The target is an HK97 gp10 family phage protein from Bacillus, possibly just one domain of it: MNNEEFEKEFDFLIEDPVFQQLEQTLAKQEVKDAEIKPMWIPVVAAALRVLISKVGRSGMKKGWAIARPHVQKALKAPSKYKIDGPGGGGRIIQVRLKSTGKPIFRLDYYPVKSGGSYKLHYHVPPNMKKHHIIF

The starting design is a 93-residue helical minibinder: SEEEREELEEELRREAERLNRAWAESEDDEEMSRLFVRFFRRVARLAREGRISRRGFFDMMILLILDMLGLPAEYLEKFLRVFREEIRILREM

The site is almost entirely helical. It combines hydrophobic target residues, including F10, L13, F19, L22, L26, W40, V44 and L75, with the basic R57, K61, R68 and K76. The binder initially meets it mostly with helices 3 and 4, plus a few residues around the turn between helices 1 and 2.

Every structure and binding outcome here is computed, and none is measured. Each design adds swaps to the incumbent, meaning the best design so far, and is judged against it.

## Design 1

L69W is predicted to be strongly deleterious. In the starting design, this helix 3 leucine rests against target V44. With tryptophan, no reliable placement of the binder emerges, so there are no new contacts to read. The likely problem is that a rigid double ring needs more room than this spot offers.

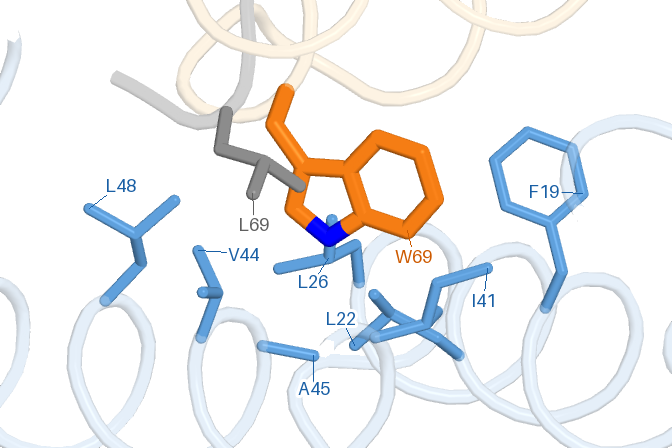
L69W near target F19, L22, L26, I41, V44, A45 and L48, with the old side chain gray, the new one orange and the target blue. Each close-up shows one of several predicted models, with close polar atoms joined by dashes; the text goes by what most predictions agree on, which may be fewer bonds.

## Design 2

With F57D, E77D and L80Y, predicted affinity is far lower. Binder F57 on helix 3 originally lies against target F10 and L13. On helix 4, L80 meets target L22 and L26, while E77 only grazes L26. The variant has no trustworthy pose. Putting a charge against a hydrophobic patch makes F57D a reasonable suspect, but the swaps cannot be separated.

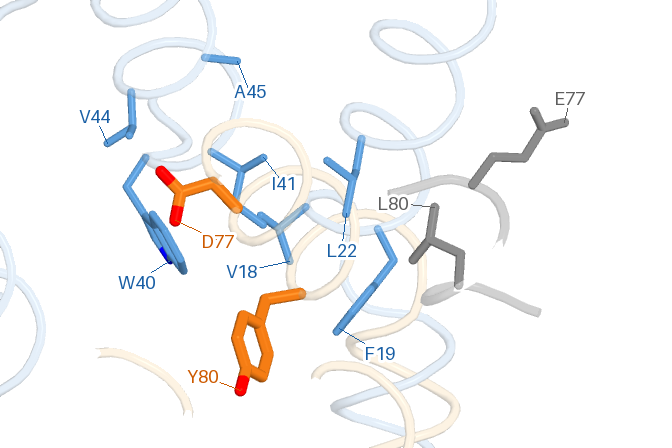
L80Y and E77D laid onto the earlier pose, near target V18, F19, L22, W40, I41, V44 and A45.

## Design 3

R54A and D59N make the modelled interaction weaker. Both helix 3 positions lose their partners, target E9 and K76 respectively. Binder I65 also leaves target W40, and the G70 backbone loses its hydrogen bond to target R57. Each swap removes a charge next to an opposite one, so either could be responsible.

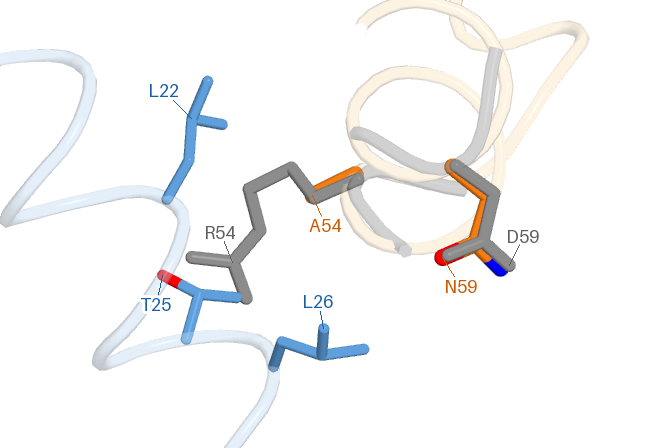
R54A and D59N near target L22, T25 and L26, with the old binder laid onto the new pose.

## Design 4

N20T with R54K is predicted to be neutral, so the starting design stays. On helix 1, threonine keeps the asparagine's contact with target R68 and adds a hydrogen bond. Binder K54 fails to hold target E9. That contact looks dispensable, which points toward D59N in design 3, although a gain and a loss could be cancelling here.

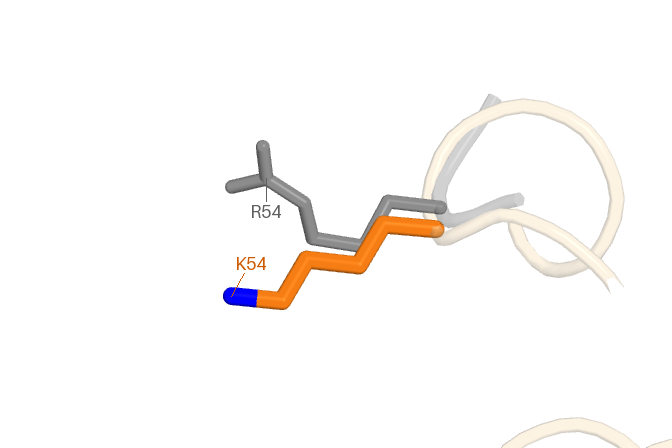
R54K with the old binder laid onto the new pose and no target residue close enough to draw.

## Design 5

N20D, F58M and L71F together raise predicted affinity, and this becomes the incumbent. Binder D20 adds a salt bridge to target R68. On helix 3, M58 gives up the phenylalanine's contact with target L13, and in the following loop F71 only brushes target R57, as leucine did. Binder R55 gains a hydrogen bond to the backbone of target K76.

No single swap can take the credit. Helix 4 also sits differently in this incumbent, with L80 on target F12, D16 and F19, and I87 on target V18.

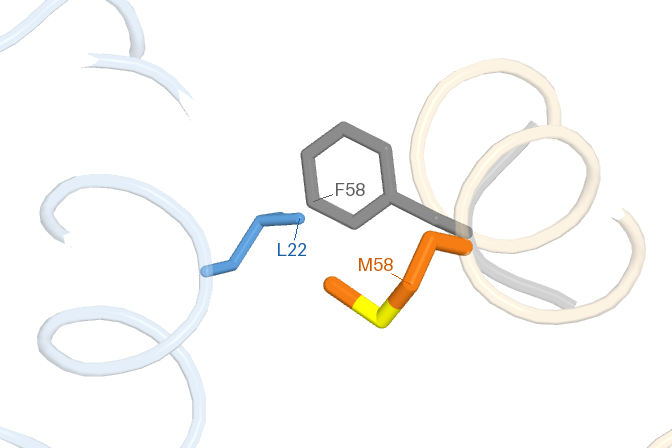
F58M near target L22, with the old binder laid onto the new pose.

## Design 6

For M61A plus F83N, predicted affinity is lower. Binder F83 on helix 4 lies against target F19, which M61 on helix 3 just reaches, and neither replacement holds a contact. Target W40 trades binder I65 for L66, while binder A73 and L76 pick up target F12 and L13. These gains apparently cannot offset the lost hydrophobic bulk, which may also support the binder's own fold.

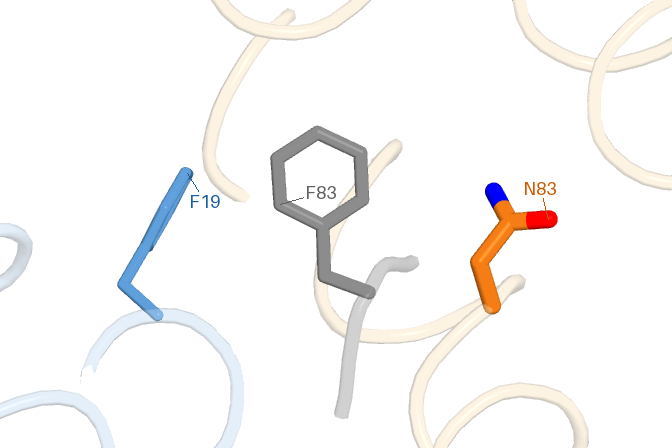
F83N beside target F19.

## Design 7

The modelled interaction gets much weaker with L69V and I87V. Binder V69 meets target L48 in place of leucine's partners, I41 and V44, whereas V87 stays on target V18. The R55 hydrogen bond disappears, as does the packing of binder L66 on target W64. Position 69 is the likelier cause: together with design 1, this suggests a spot that suits leucine better than a larger or smaller residue.

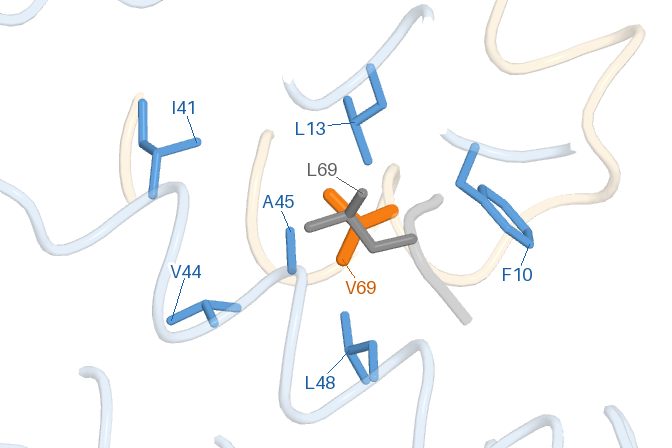
L69V among target F10, L13, I41, V44, A45 and L48.

## Design 8

D20I, D29Y and D59A are predicted to be very deleterious as a set. They remove the salt bridges from binder D20 to target R68, from D29 on helix 2 to target R57 and K61, and from D59 to target K76. I20 still touches R68, Y29 skims its old partners and A59 holds nothing. Binder I62 also moves from target L75 to W40. Stripping so much negative charge from opposite a basic surface plausibly explains the loss, though each aspartate's share is unknown.

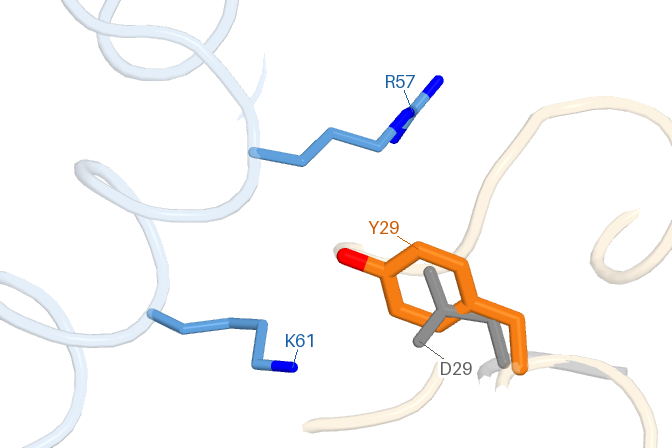
D29Y near target R57 and K61, with the old binder laid onto the new pose.

## Design 9

I87M leaves predicted affinity essentially unchanged and is not kept. Methionine loses the isoleucine's contact with target V18, so this end of helix 4 seems tolerant. The binder's R55 hydrogen bond and the L66 packing on target W64 vanish just as in design 7, which strengthens the case against L69V there.

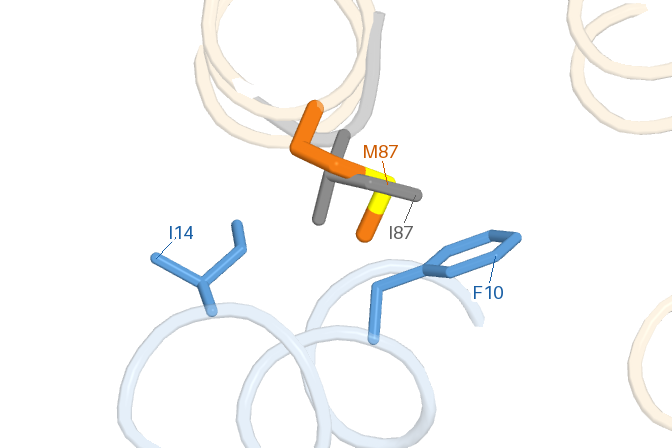
I87M near target F10 and I14, with the old binder laid onto the new pose.

## Design 10

Combining D59T and L66K weakens the modelled interaction. Binder L66 on helix 3 nestles among target V44, W64, R68, V71, Q72 and L75, and its backbone hydrogen-bonds to W64. Lysine keeps only Q72 and L75, T59 loses the salt bridge to target K76, and the pose shifts. A positive charge probably fits badly in a hydrophobic pocket bordered by arginine, but D59T may contribute too.

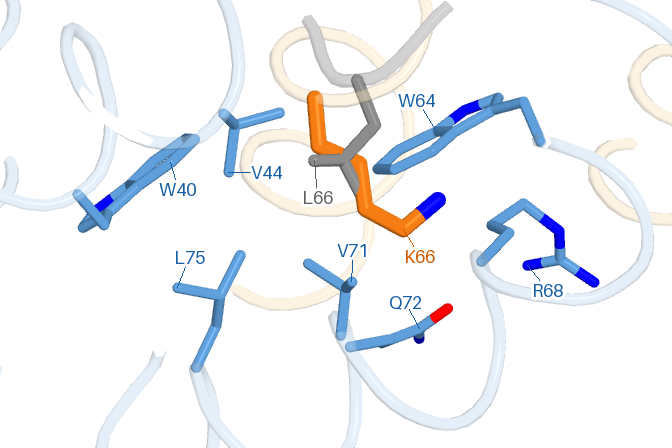
L66K among target W40, V44, W64, R68, V71, Q72 and L75.

## Design 11

L46K and M58L come out neutral in the prediction, and the incumbent stands. Position 46 on helix 2 has no lasting target contact with either side chain. Binder L58 makes glancing contact with target L13 and D16 where methionine has none, apparently too little to matter.

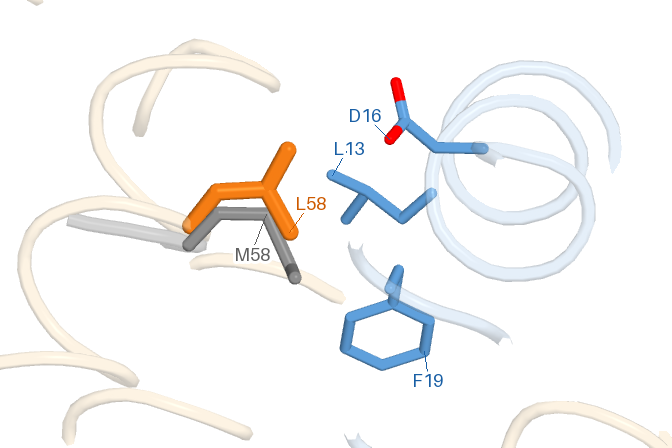
M58L near target L13, D16 and F19, with the old binder laid onto the new pose.

## Design 12

L80F makes no appreciable difference to predicted affinity, so leucine stays. Binder L80 lies against target F12, D16 and F19, while phenylalanine finds no consistent partner. The contacts do not explain why this costs nothing, though the result hints that helix 4 packing is adjustable.

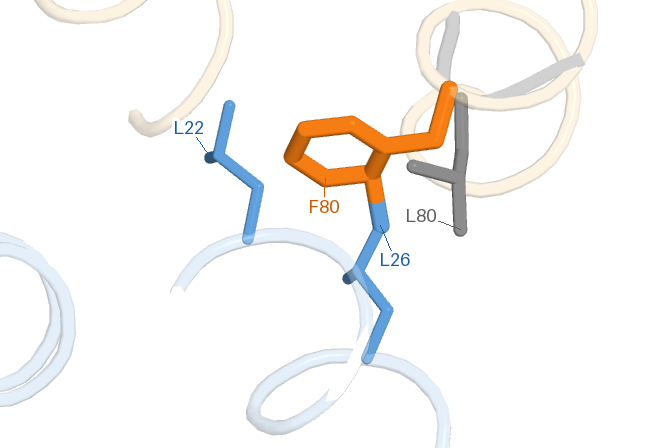
L80F near target L22 and L26, with the old binder laid onto the new pose.

## Design 13

Predicted affinity falls sharply with M58I and I62W. On helix 3, I62 sits between target L26 and L75, whereas tryptophan goes to target F19 and W40. Binder I58 picks up target L22 and L26, but I65 loses target W40 and L69 loses target I41. The large ring may be displacing its neighbors, although M58I is not tested separately.

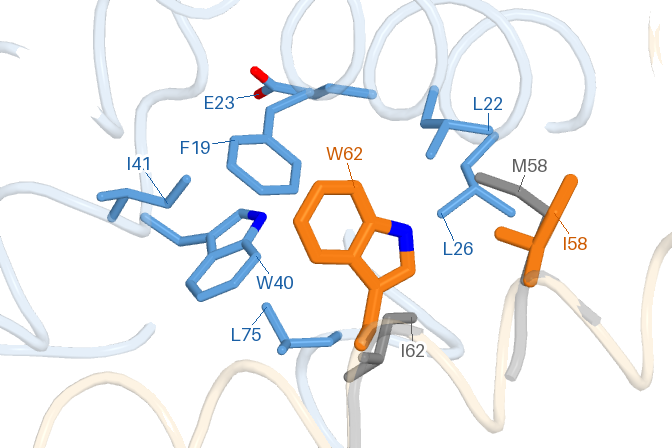
I62W and M58I near target F19, L22, E23, L26, W40, I41 and L75.

## Design 14

A16K with M61L is predicted to be beneficial, giving a new incumbent. The contacts offer no explanation. On helix 1, K16 brings a like charge close to target R68, where alanine made no contact, and L61 loses the methionine's faint touch on target F19. Binder L66 and F83 also let go of target V44 and F19, respectively. Better packing or helix stability within the binder is possible, but that is a guess.

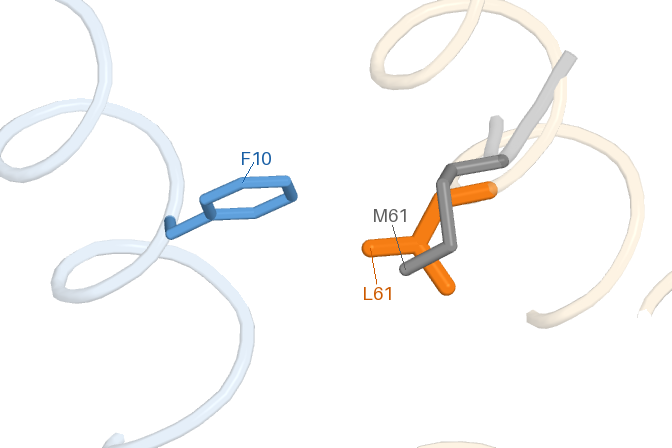
M61L near target F10, with the old binder laid onto the new pose.

## Design 15

The modelled interaction gets stronger with D20N, which is carried forward. Restoring the original asparagine reduces the salt bridge with target R68 to a marginal contact. Binder L66 also leaves R68, while L76 gains target F12. The reason for the gain is unclear, but the bridge is dispensable in this background. The improvement in design 5 may therefore owe more to its other swaps.

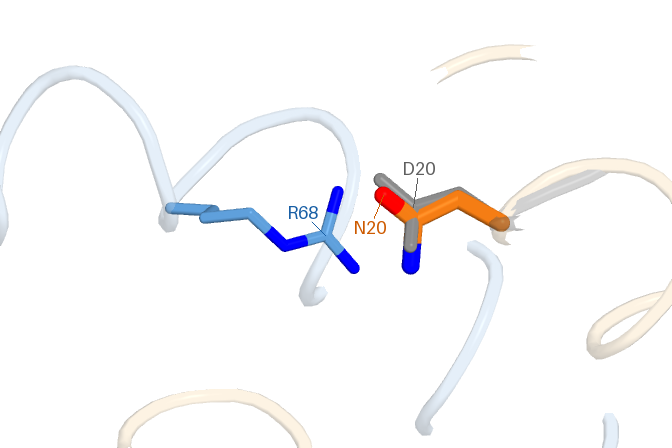
D20N beside target R68, with the old binder laid onto the new pose.

## Design 16

G56F and L63Q lower predicted affinity. On helix 3, position 56 makes no regular target contact before or after. L63 lies along target R68 and Q72, and glutamine keeps only Q72, although binder L66 regains R68. Leucine may be better at covering the arginine's aliphatic stem, or the bulky F56 may disturb the binder's fold.

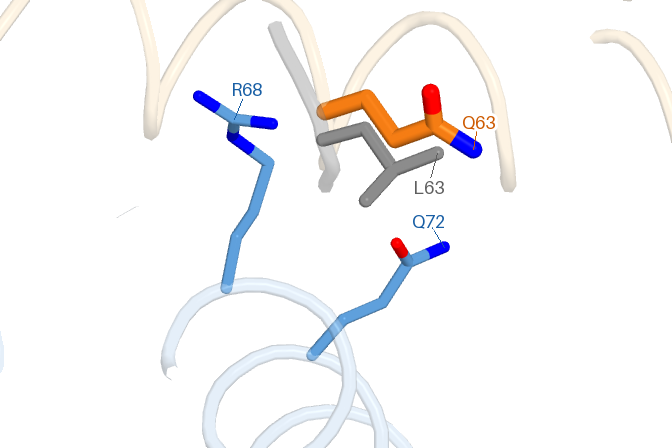
L63Q next to target R68 and Q72.

## The resulting sequence

The best overall is design 15: SEEEREELEEELRREKERLNRAWAESEDDEEMSRLFVRFFRRVARLAREGRISRRGFMDMLILLILDMLGFPAEYLEKFLRVFREEIRILREM

It differs from the start by A16K, F58M, M61L and L71F. Its predicted affinity is much higher, and its interface is modelled with confidence. In the final model, binder M58 reaches target T25 and L26, and L61 reaches target L22. Neither contact is steady when those swaps first appear.

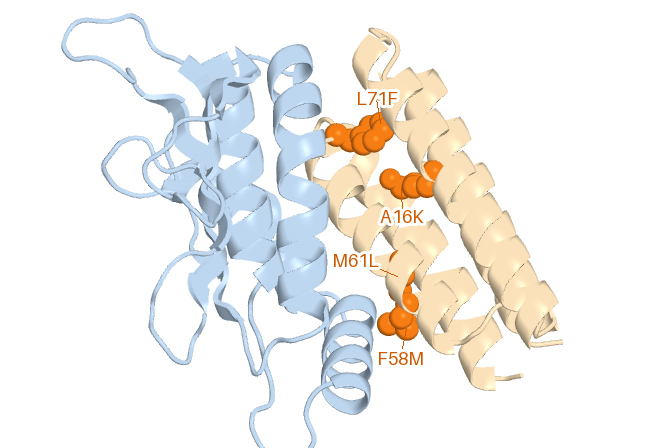
The final complex, with the target pale blue, the binder pale orange and the side chains changed from the start as orange spheres.

## What this target wants

The predictions favor a helix 3 face of medium-sized aliphatic side chains. Binder L69 sits on target I41 and V44, and L66 fills the pocket around target V44, W64, V71 and L75. Binder I62 spans target L26 and L75, I65 covers target F19, L22 and W40, and L63 lies along target R68 and Q72. The evidence is most direct at 69, since the others are changed only in combination or not at all.

Around that core, the predictions favor keeping the acid at binder 59, opposite target K76: every design replacing it fares worse, though always alongside other swaps. Binder D67 pairs with target R68 and W23 lies on target M60 and K61, both untested. Position 20 does well with neutral asparagine, so an extra salt bridge is no guarantee of a gain. Positions 80 and 87 each tolerate another hydrophobic residue.

The changes these predictions argue against are tryptophan at 62 or 69, shrinking 69, stripping several acids at once, and putting polar or charged residues at 57, 63, 66 or 83. Apart from L69W, each of those warnings rests on combined swaps.